# Designing an antibody Fv against phage lambda excisionase

Target, excisionase from Escherichia phage lambda: MYLTLQEWNARQRRPRSLETVRRWVRECRIFPPPVKDGREYLFHESAVKVDLNRPVTGGLLKRIRNGKKAKS

Starting Fv, numbered sequentially along each chain: VH: QVQLVQSGAEVKKPGSSVKVSCKASGGTFDFFIISWVRQAPGQGLEYLGEVDLMIDKTNYNKKFKGRVTITADKSTSTAYMELSSLRSEDTAVYYCARDKIRLSRSSPPGMYWGQGTMVTVSS VL: DVVMTQSPLSLPVTLGQPASISCRSSQSLVGYLGNNLLNWFQQRPGQSPRRLIYKASNRDSGVPDRFSGSGSGTDFTLKISRVEAEDVGVYYCMQDAQSPYTFGQGTKLEIK

Modelled complex:
């Protein structure tokens, strides 16, 4: 089953502004990616915002080495 | 009220390029798609491509083999279409159209067209 | 590319009578929600195109209810219940199911 952007956002634990969800789509943070029917963006009902932690590089590794854990 | 105002008519020589502008006035530019369609004299409509302003992505009719470039400047609410390597068969009226991206099942549709820009390619 | 074929290409109609235009696609136009991604446009003489119908059967804003669209899959119809003088022009179907979007050849509606 597919949902409109507003339907999907309303089902999230913390719904966000339309601009925030727009940014997530643009930045490829929704998985599976939305599909488009003509002029409608459609989200799979199981779609989630993924935390695309920046590539595991200096920032995350520094926090681990300093005794701080990466937050999810 | 939203209006789409296009740049003026152009006469071009074969092999050159043309860049047509399409300015949206009286409205916002986000959450829209700007499409470009042309119509040769006495002929039907032909889709060139579009820019999706929600995600800043373009999509082109591959028939034009990379001769079409569509861009947008959100700060001026203006979209552009550039057609390179012009040929006589590119003589046409070029239209921009703005269409609303529907984010809910209840969103009303809304489509607006520019007045058209005549581009004549002649030697 | 999806080929869109309209018939008839020329449609003379008497004022006040119904008109019907057919559009056939080379591939199904059904999208992810089961909608038919087929549009109808009107172009009056000397004017820019205007969308009449989206998703096969939904009228766009400001379109009189004498215009209706129907059909599914690959076969679609635009109907005008009572033709008025202002309806003169060329009508195009267009699919937005697959890129590149493609138009039919157009149907010229004229008053007899």
């Amino acid at each position: 089953m597919y949902l409109t952007l507003q339907e999907w956002n309303a089902r999230q634990r913390r719904p966000r502004s339309l601009e925030t969800v727009r940014r997530w789509v643009r930045e490829c943070r929704i998985f599976p990616p939305p599909v488009k029917d003509g002029r409608e963006y459609l989200f799979h009902e199981s779609a989630v915002k993924v935390d695309l932690n920046r590539p595991v590089t200096g920032g995350l590794l520094k926090r681990i080495r300093n005794g701080k854990k990466a937050k999810s | 009220q939203v209006q789409l105002v296009q740049s003026g008519a152009e006469v071009k020589k074969p092999g050159s390029s043309v860049k047509v502008s399409c300015k949206a006035s009286g409205g916002t530019f986000d959450f829209f798609i700007i499409s470009w369609v042309r119509q040769a004299p006495g002929q039907g409509l032909e889709y060139l491509g579009e820019v999706d302003l929600m995600i800043d992505k373009t999509n082109y009719n591959k028939k034009f083999k990379g001769r079409v470039t569509i861009t947008a400047d959100k700060s001026t609410s203006t979209a552009y279409m550039e057609l390179s390597s012009l040929r006589s068969e590119d003589t046409a009226v070029y239209y921009c159209a703005r269409d609303k991206i529907r984010l809910s099942r209840s969103s009303p549709p809304g489509m607006y067209w520019g007045q058209g820009t005549m581009v004549t390619v002649s030697s | 590319d999806v080929v869109m074929t309209q018939s008839p290409l020329s449609l003379p109609v008497t004022l006040g009578q119904p008109a019907s235009i057919s559009c056939r696609s080379s591939q199904s136009l059904v999208g992810y929600l089961g909608n038919n991604l087929l549009n109808w446009f009107q172009q009056r003489p000397g004017q820019s195109p205007r969308r009449l119908i989206y998703k096969a059967s939904n009228r766009d804003s400001g379109v009189p209810d004498r215009f209706s669209g129907s059909g599914s899959g690959t076969d679609f119809t635009l109907k005008i219940s009572r033709v008025e003088a202002e309806d003169v022009g060329v009508y195009y179907c267009m699919q937005d199911a697959q890129s590149p979007y493609t138009f039919g050849q157009g149907t010229k509606l004229e008053i007899k």

Every structure and outcome here reflects how a prediction model sees the interface, not a laboratory measurement.

## The heavy-chain loops at target R22, R39 and Y41

What happens when heavy-chain M54->D in CDR-H2 is paired with heavy-chain I101->L in CDR-H3? Computed binding goes down. The methionine lies against target R22 and Y41, and the isoleucine against Y41, but the mutant cannot be placed reliably. Putting a charge in a packing position may be costly, though neither mutation is tested alone.

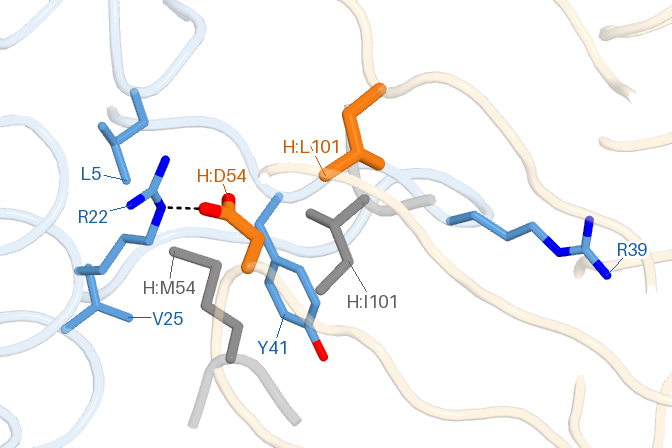
Heavy-chain M54->D and I101->L, with old side chains gray, new ones orange, and target L5, R22, V25, R39 and Y41 blue. The close-ups each come from a single predicted structure, whose polar contacts are dashed; some don't hold up in repeat predictions, and the text doesn't count them.

How do heavy-chain F31->Y in CDR-H1 and light-chain Y101->L in CDR-L3 fare? This candidate scores below the running best, still the starting design. The heavy-chain ring moves from target R22 to L18, while the smaller light-chain residue grazes only target R39, no longer G38. Either change could be responsible.

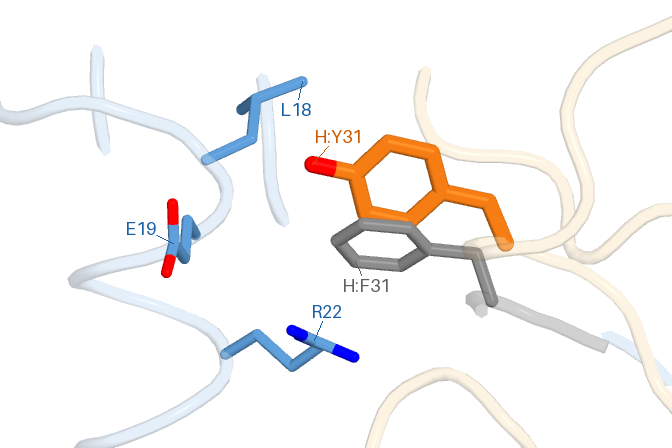
Heavy-chain F31->Y beside target L18, E19 and R22.

What about heavy-chain M54->F with light-chain Y32->R in CDR-L1? Predicted affinity holds level, so neither is kept. Phenylalanine adds packing against target L5 and V25, whereas arginine gives up the tyrosine's contacts with target Y2 and D37. A gain and a loss may cancel.

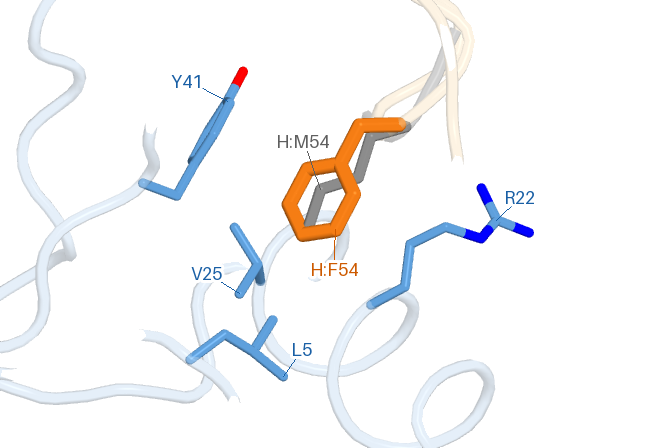
Heavy-chain M54->F among target L5, R22, V25 and Y41.

What does heavy-chain R102->F do in CDR-H3? The result is inferior by the score. The backbone hydrogen bond to target R39 survives, but phenylalanine cannot form arginine's salt bridge with target E40. Packing alone seems a poor substitute beside this carboxylate.

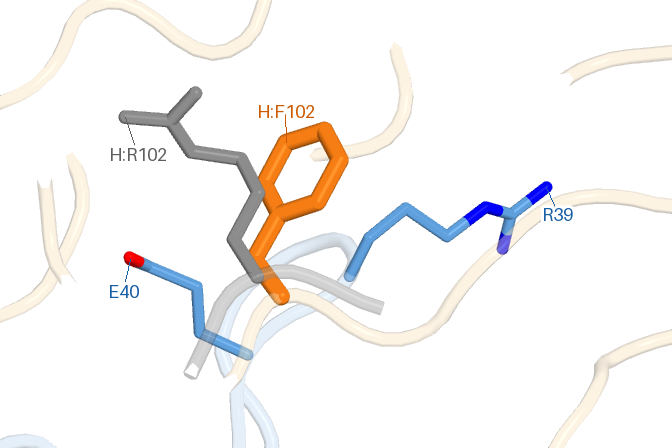
Heavy-chain R102->F next to target R39 and E40.

Where do heavy-chain D52->V in CDR-H2 and heavy-chain D99->Q in CDR-H3 lead? Predicted affinity falls sharply, and no dependable binding arrangement emerges. In the running best, heavy-chain D52 pairs with target K36 and hydrogen-bonds to target Y41, while heavy-chain D99 pairs with target R39. Removing both acids probably deprives these basic residues of important partners.

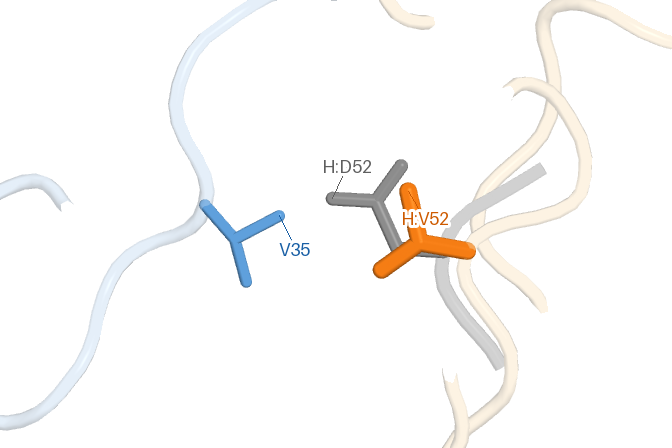
Heavy-chain D52->V near target V35, with the old binder overlaid on the new pose.

How does heavy-chain I55->Q in CDR-H2 combine with heavy-chain D99->Y? Computed binding goes up, making this the running best. Glutamine only brushes target V25, R26 and Y41, where isoleucine packs. Tyrosine exchanges the salt bridge to target R39 for a hydrogen bond and keeps the packing; an aromatic ring can suit arginine's flat, charged end. The binder also shifts, bringing heavy-chain F32 against target R39 and E40, so no single cause stands out.

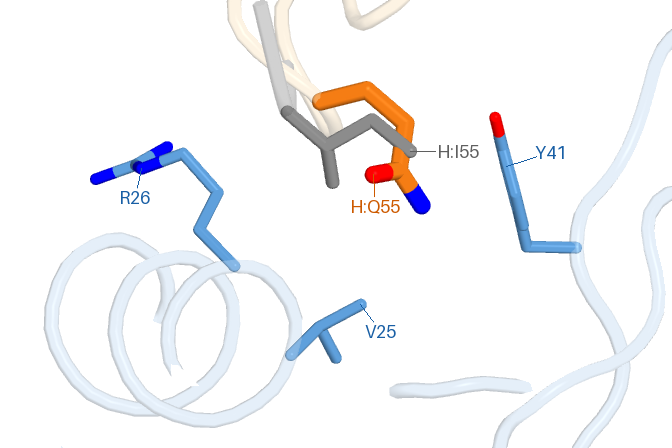
Heavy-chain I55->Q beside target V25, R26 and Y41.

What is the effect of heavy-chain F32->L in CDR-H1? The score hardly moves, and phenylalanine stays. Its ring rests on target R39, E40 and Y41, while leucine merely skims target R22. The contacts do not explain why this loss costs so little.

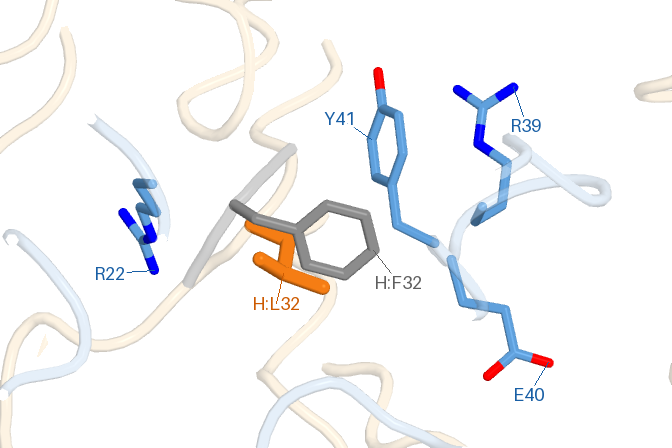
Heavy-chain F32->L with target R22, R39, E40 and Y41.

What follows from heavy-chain D30->S in CDR-H1 together with heavy-chain M54->F? The pair is superior by the score and is carried forward. Where aspartate hardly reaches target R22, serine packs against it and makes a hydrogen bond involving the backbone. Phenylalanine keeps methionine's contacts with target L5, R22, V25 and Y41 and adds another backbone hydrogen bond to R22. A closer fit around that arginine is a plausible joint effect.

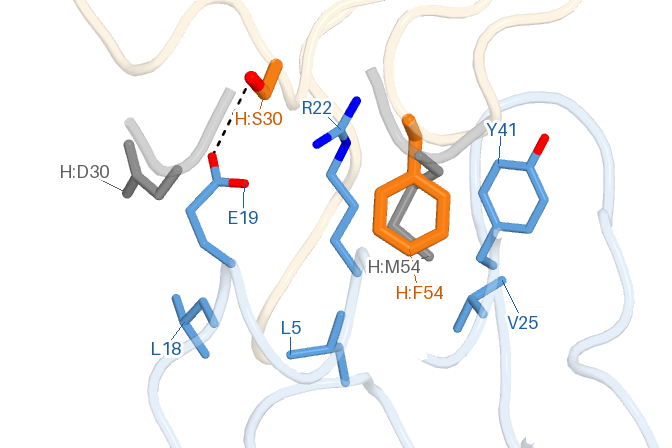
Heavy-chain D30->S and M54->F among target L5, L18, E19, R22, V25 and Y41.

## CDR-H3 and the light chain around the target's D37–E40 turn

How does the running best respond to heavy-chain Y99->M with light-chain Y32->R? Computed binding goes down steeply. The heavy-chain tyrosine holds target R39 and the light-chain one touches target V35; without them, the prediction finds no convincing placement. The damage cannot be divided between the two.

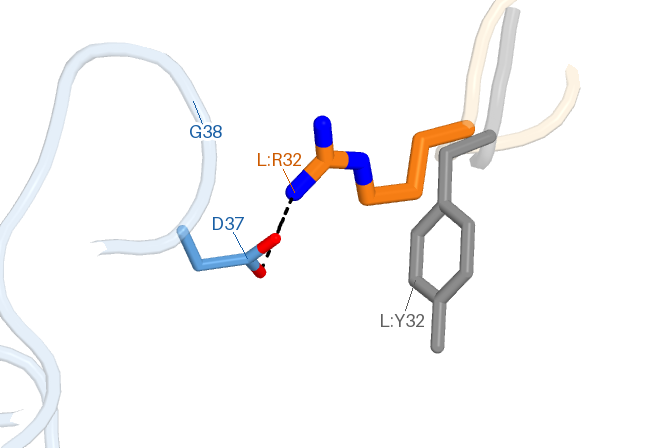
Light-chain Y32->R near target D37 and G38, with the old binder overlaid on the new pose.

What comes of reversing a CDR-H3 charge with heavy-chain K100->E? Predicted affinity is about unchanged, and lysine is retained. Neither side chain contacts the target consistently, which probably explains the indifference to charge.

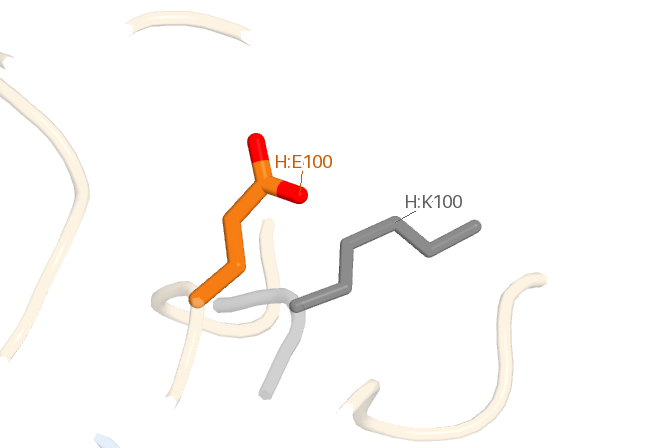
Heavy-chain K100->E, with no target residue near enough to draw.

Where does heavy-chain Y99->E with light-chain Y101->L land? It scores far below the running best. Both tyrosines pack against target R39. Glutamate keeps that contact and forms a salt bridge, but leucine scarcely reaches the arginine. Charge pairing apparently does not make up for losing both rings.

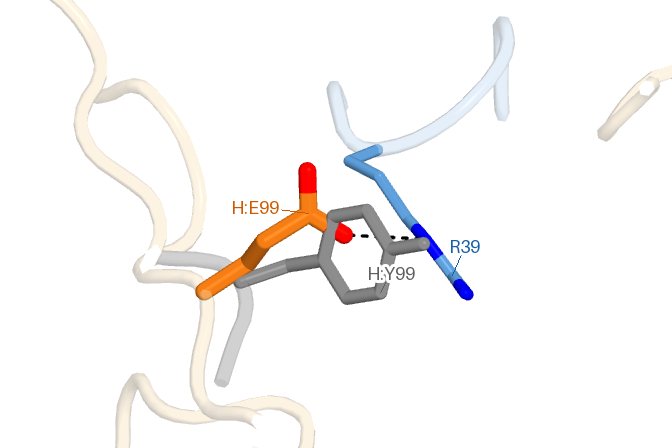
Heavy-chain Y99->E beside target R39.

And heavy-chain Y99->D with heavy-chain L103->N, both in CDR-H3? Predicted affinity falls a long way. Aspartate forms a salt bridge to target R39, but light-chain D96 loses its own. Asparagine preserves the backbone hydrogen bonds to target T4 and Q6, yet leaves target L5 for L18. Lost aromatic and hydrophobic packing may both contribute.

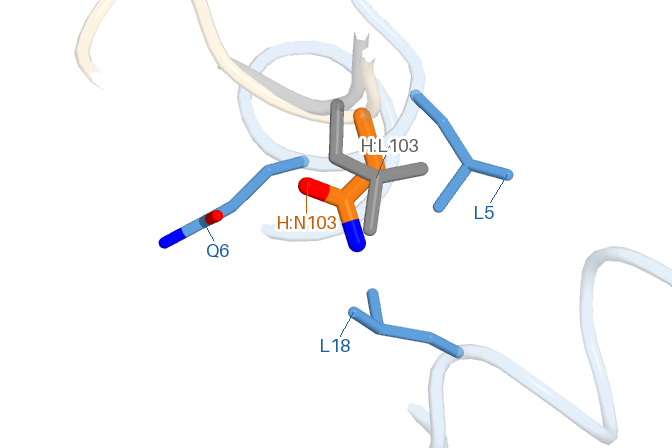
Heavy-chain L103->N with target L5, Q6 and L18.

What results from heavy-chain S30->D plus light-chain N35->H in CDR-L1? The candidate is far inferior by the score. Histidine keeps the hydrogen bond to target D37 and adds packing, while aspartate abandons serine's hold on target R22. That makes the aspartate a suspect, although heavy-chain R102 also loses its salt bridge to target E40.

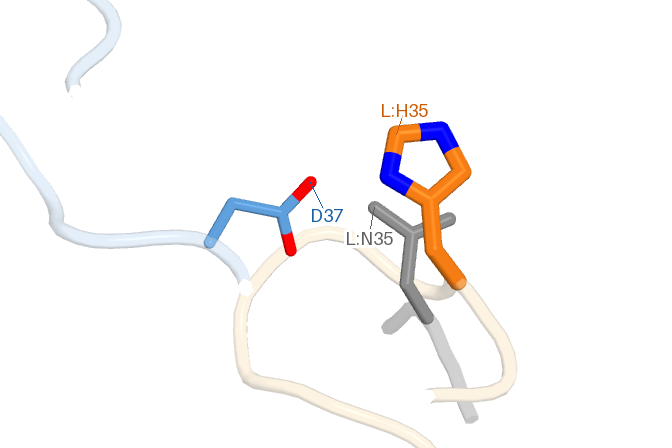
Light-chain N35->H next to target D37.

How do heavy-chain Q55->I and light-chain L33->D, in CDR-L1, work out? Computed binding stays about level, and the pair is set aside. Isoleucine, like glutamine, rests on target Y41. Of leucine's packing against target Y2, V35, D37 and L42, aspartate keeps only the last, and it sits near the negative charges of target D37 and E40. The contacts leave this tolerance unexplained.

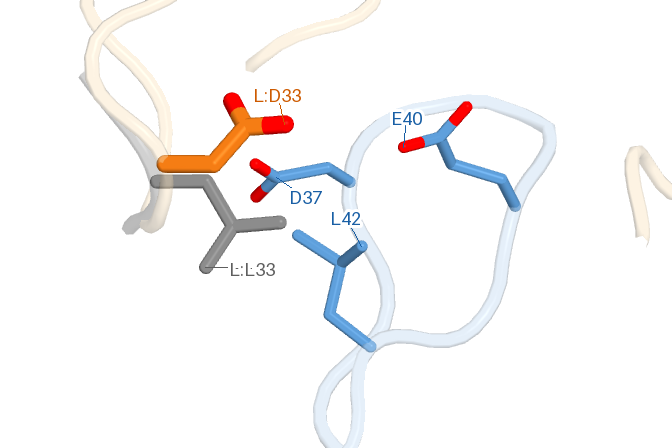
Light-chain L33->D near target D37, E40 and L42, with the old binder overlaid on the new pose.

What if heavy-chain I33->F in CDR-H1 accompanies light-chain Y101->L? The candidate roughly ties with the running best, which stands. Phenylalanine turns glancing contact into packing against target K36, R39 and Y41. That may be offset by leucine's weaker contact with target R39 and by lost salt bridges to target K36 and E40.

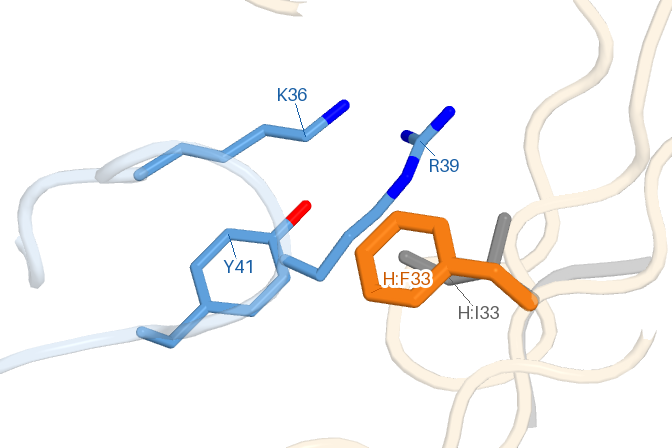
Heavy-chain I33->F among target K36, R39 and Y41.

## Along the target's helices

What does heavy-chain S104->T in CDR-H3 bring? Computed binding goes down. Both residues lie against target Q6, so the local contacts offer no explanation. The extra methyl group may nudge the binder, since heavy-chain S30 and D56 lose polar bonds to target R22.

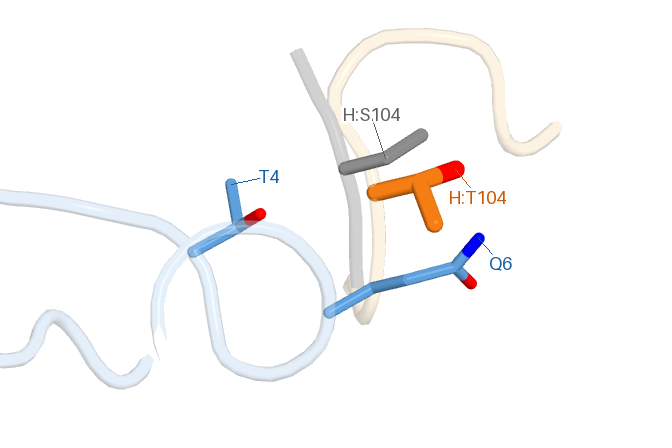
Heavy-chain S104->T beside target T4 and Q6.

How does heavy-chain Q55->I fare alone? Predicted affinity rises slightly, and the mutation is kept. Both residues touch target Y41, whose ring may prefer a nonpolar neighbor. This also suggests that heavy-chain D99->Y drove the earlier gain it shared with I55->Q.

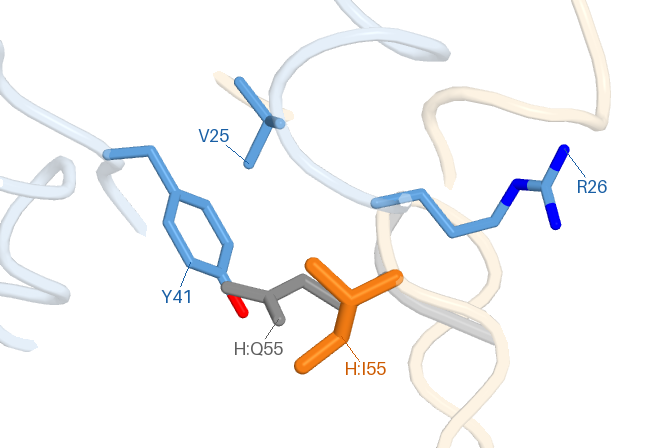
Heavy-chain Q55->I with target V25, R26 and Y41.

## The whole interface

The overall best carries heavy-chain D30->S, M54->F and D99->Y. It scores far above the start, with moderate confidence in its predicted interface.

Its sequence: VH: QVQLVQSGAEVKKPGSSVKVSCKASGGTFSFFIISWVRQAPGQGLEYLGEVDLFIDKTNYNKKFKGRVTITADKSTSTAYMELSSLRSEDTAVYYCARYKIRLSRSSPPGMYWGQGTMVTVSS VL: DVVMTQSPLSLPVTLGQPASISCRSSQSLVGYLGNNLLNWFQQRPGQSPRRLIYKASNRDSGVPDRFSGSGSGTDFTLKISRVEAEDVGVYYCMQDAQSPYTFGQGTKLEIK

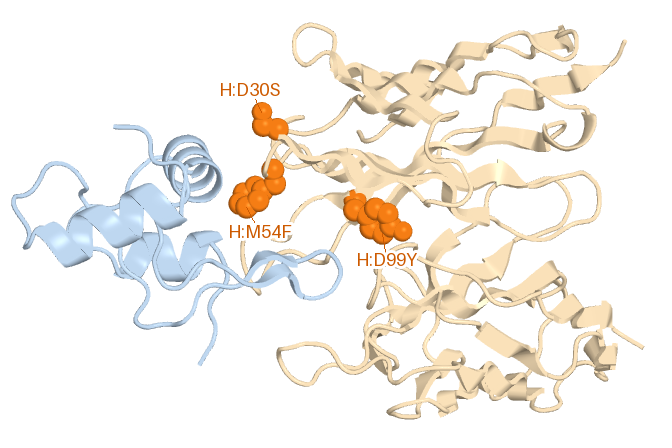
The final complex, with the target pale blue, the binder pale orange and side chains that differ from the start as orange spheres.

The predictions favor surrounding target R39 with both rings and acids: heavy-chain Y99 and E50, and light-chain Y101 and D96. Every candidate replacing heavy-chain Y99 scores far lower, though each carries a second mutation. Around target R22, they favor small, neutral heavy-chain S30 together with aromatic heavy-chain F54. Hydrophobic heavy-chain I55 and I101 cover target Y41, and heavy-chain L103 covers target L5. Complementary charges complete the site, with heavy-chain D52 facing target K36 and heavy-chain R102 facing target E40.

In the heavy chain, the predictions argue against phenylalanine at 102 and threonine at 104. Less certainly, because the evidence comes from paired mutations, they discourage acids at 30, 54 or 99, a polar residue at 103, and losing the acid at 52. Even beside this target's arginines, adding negative charge is no sure route to higher predicted affinity.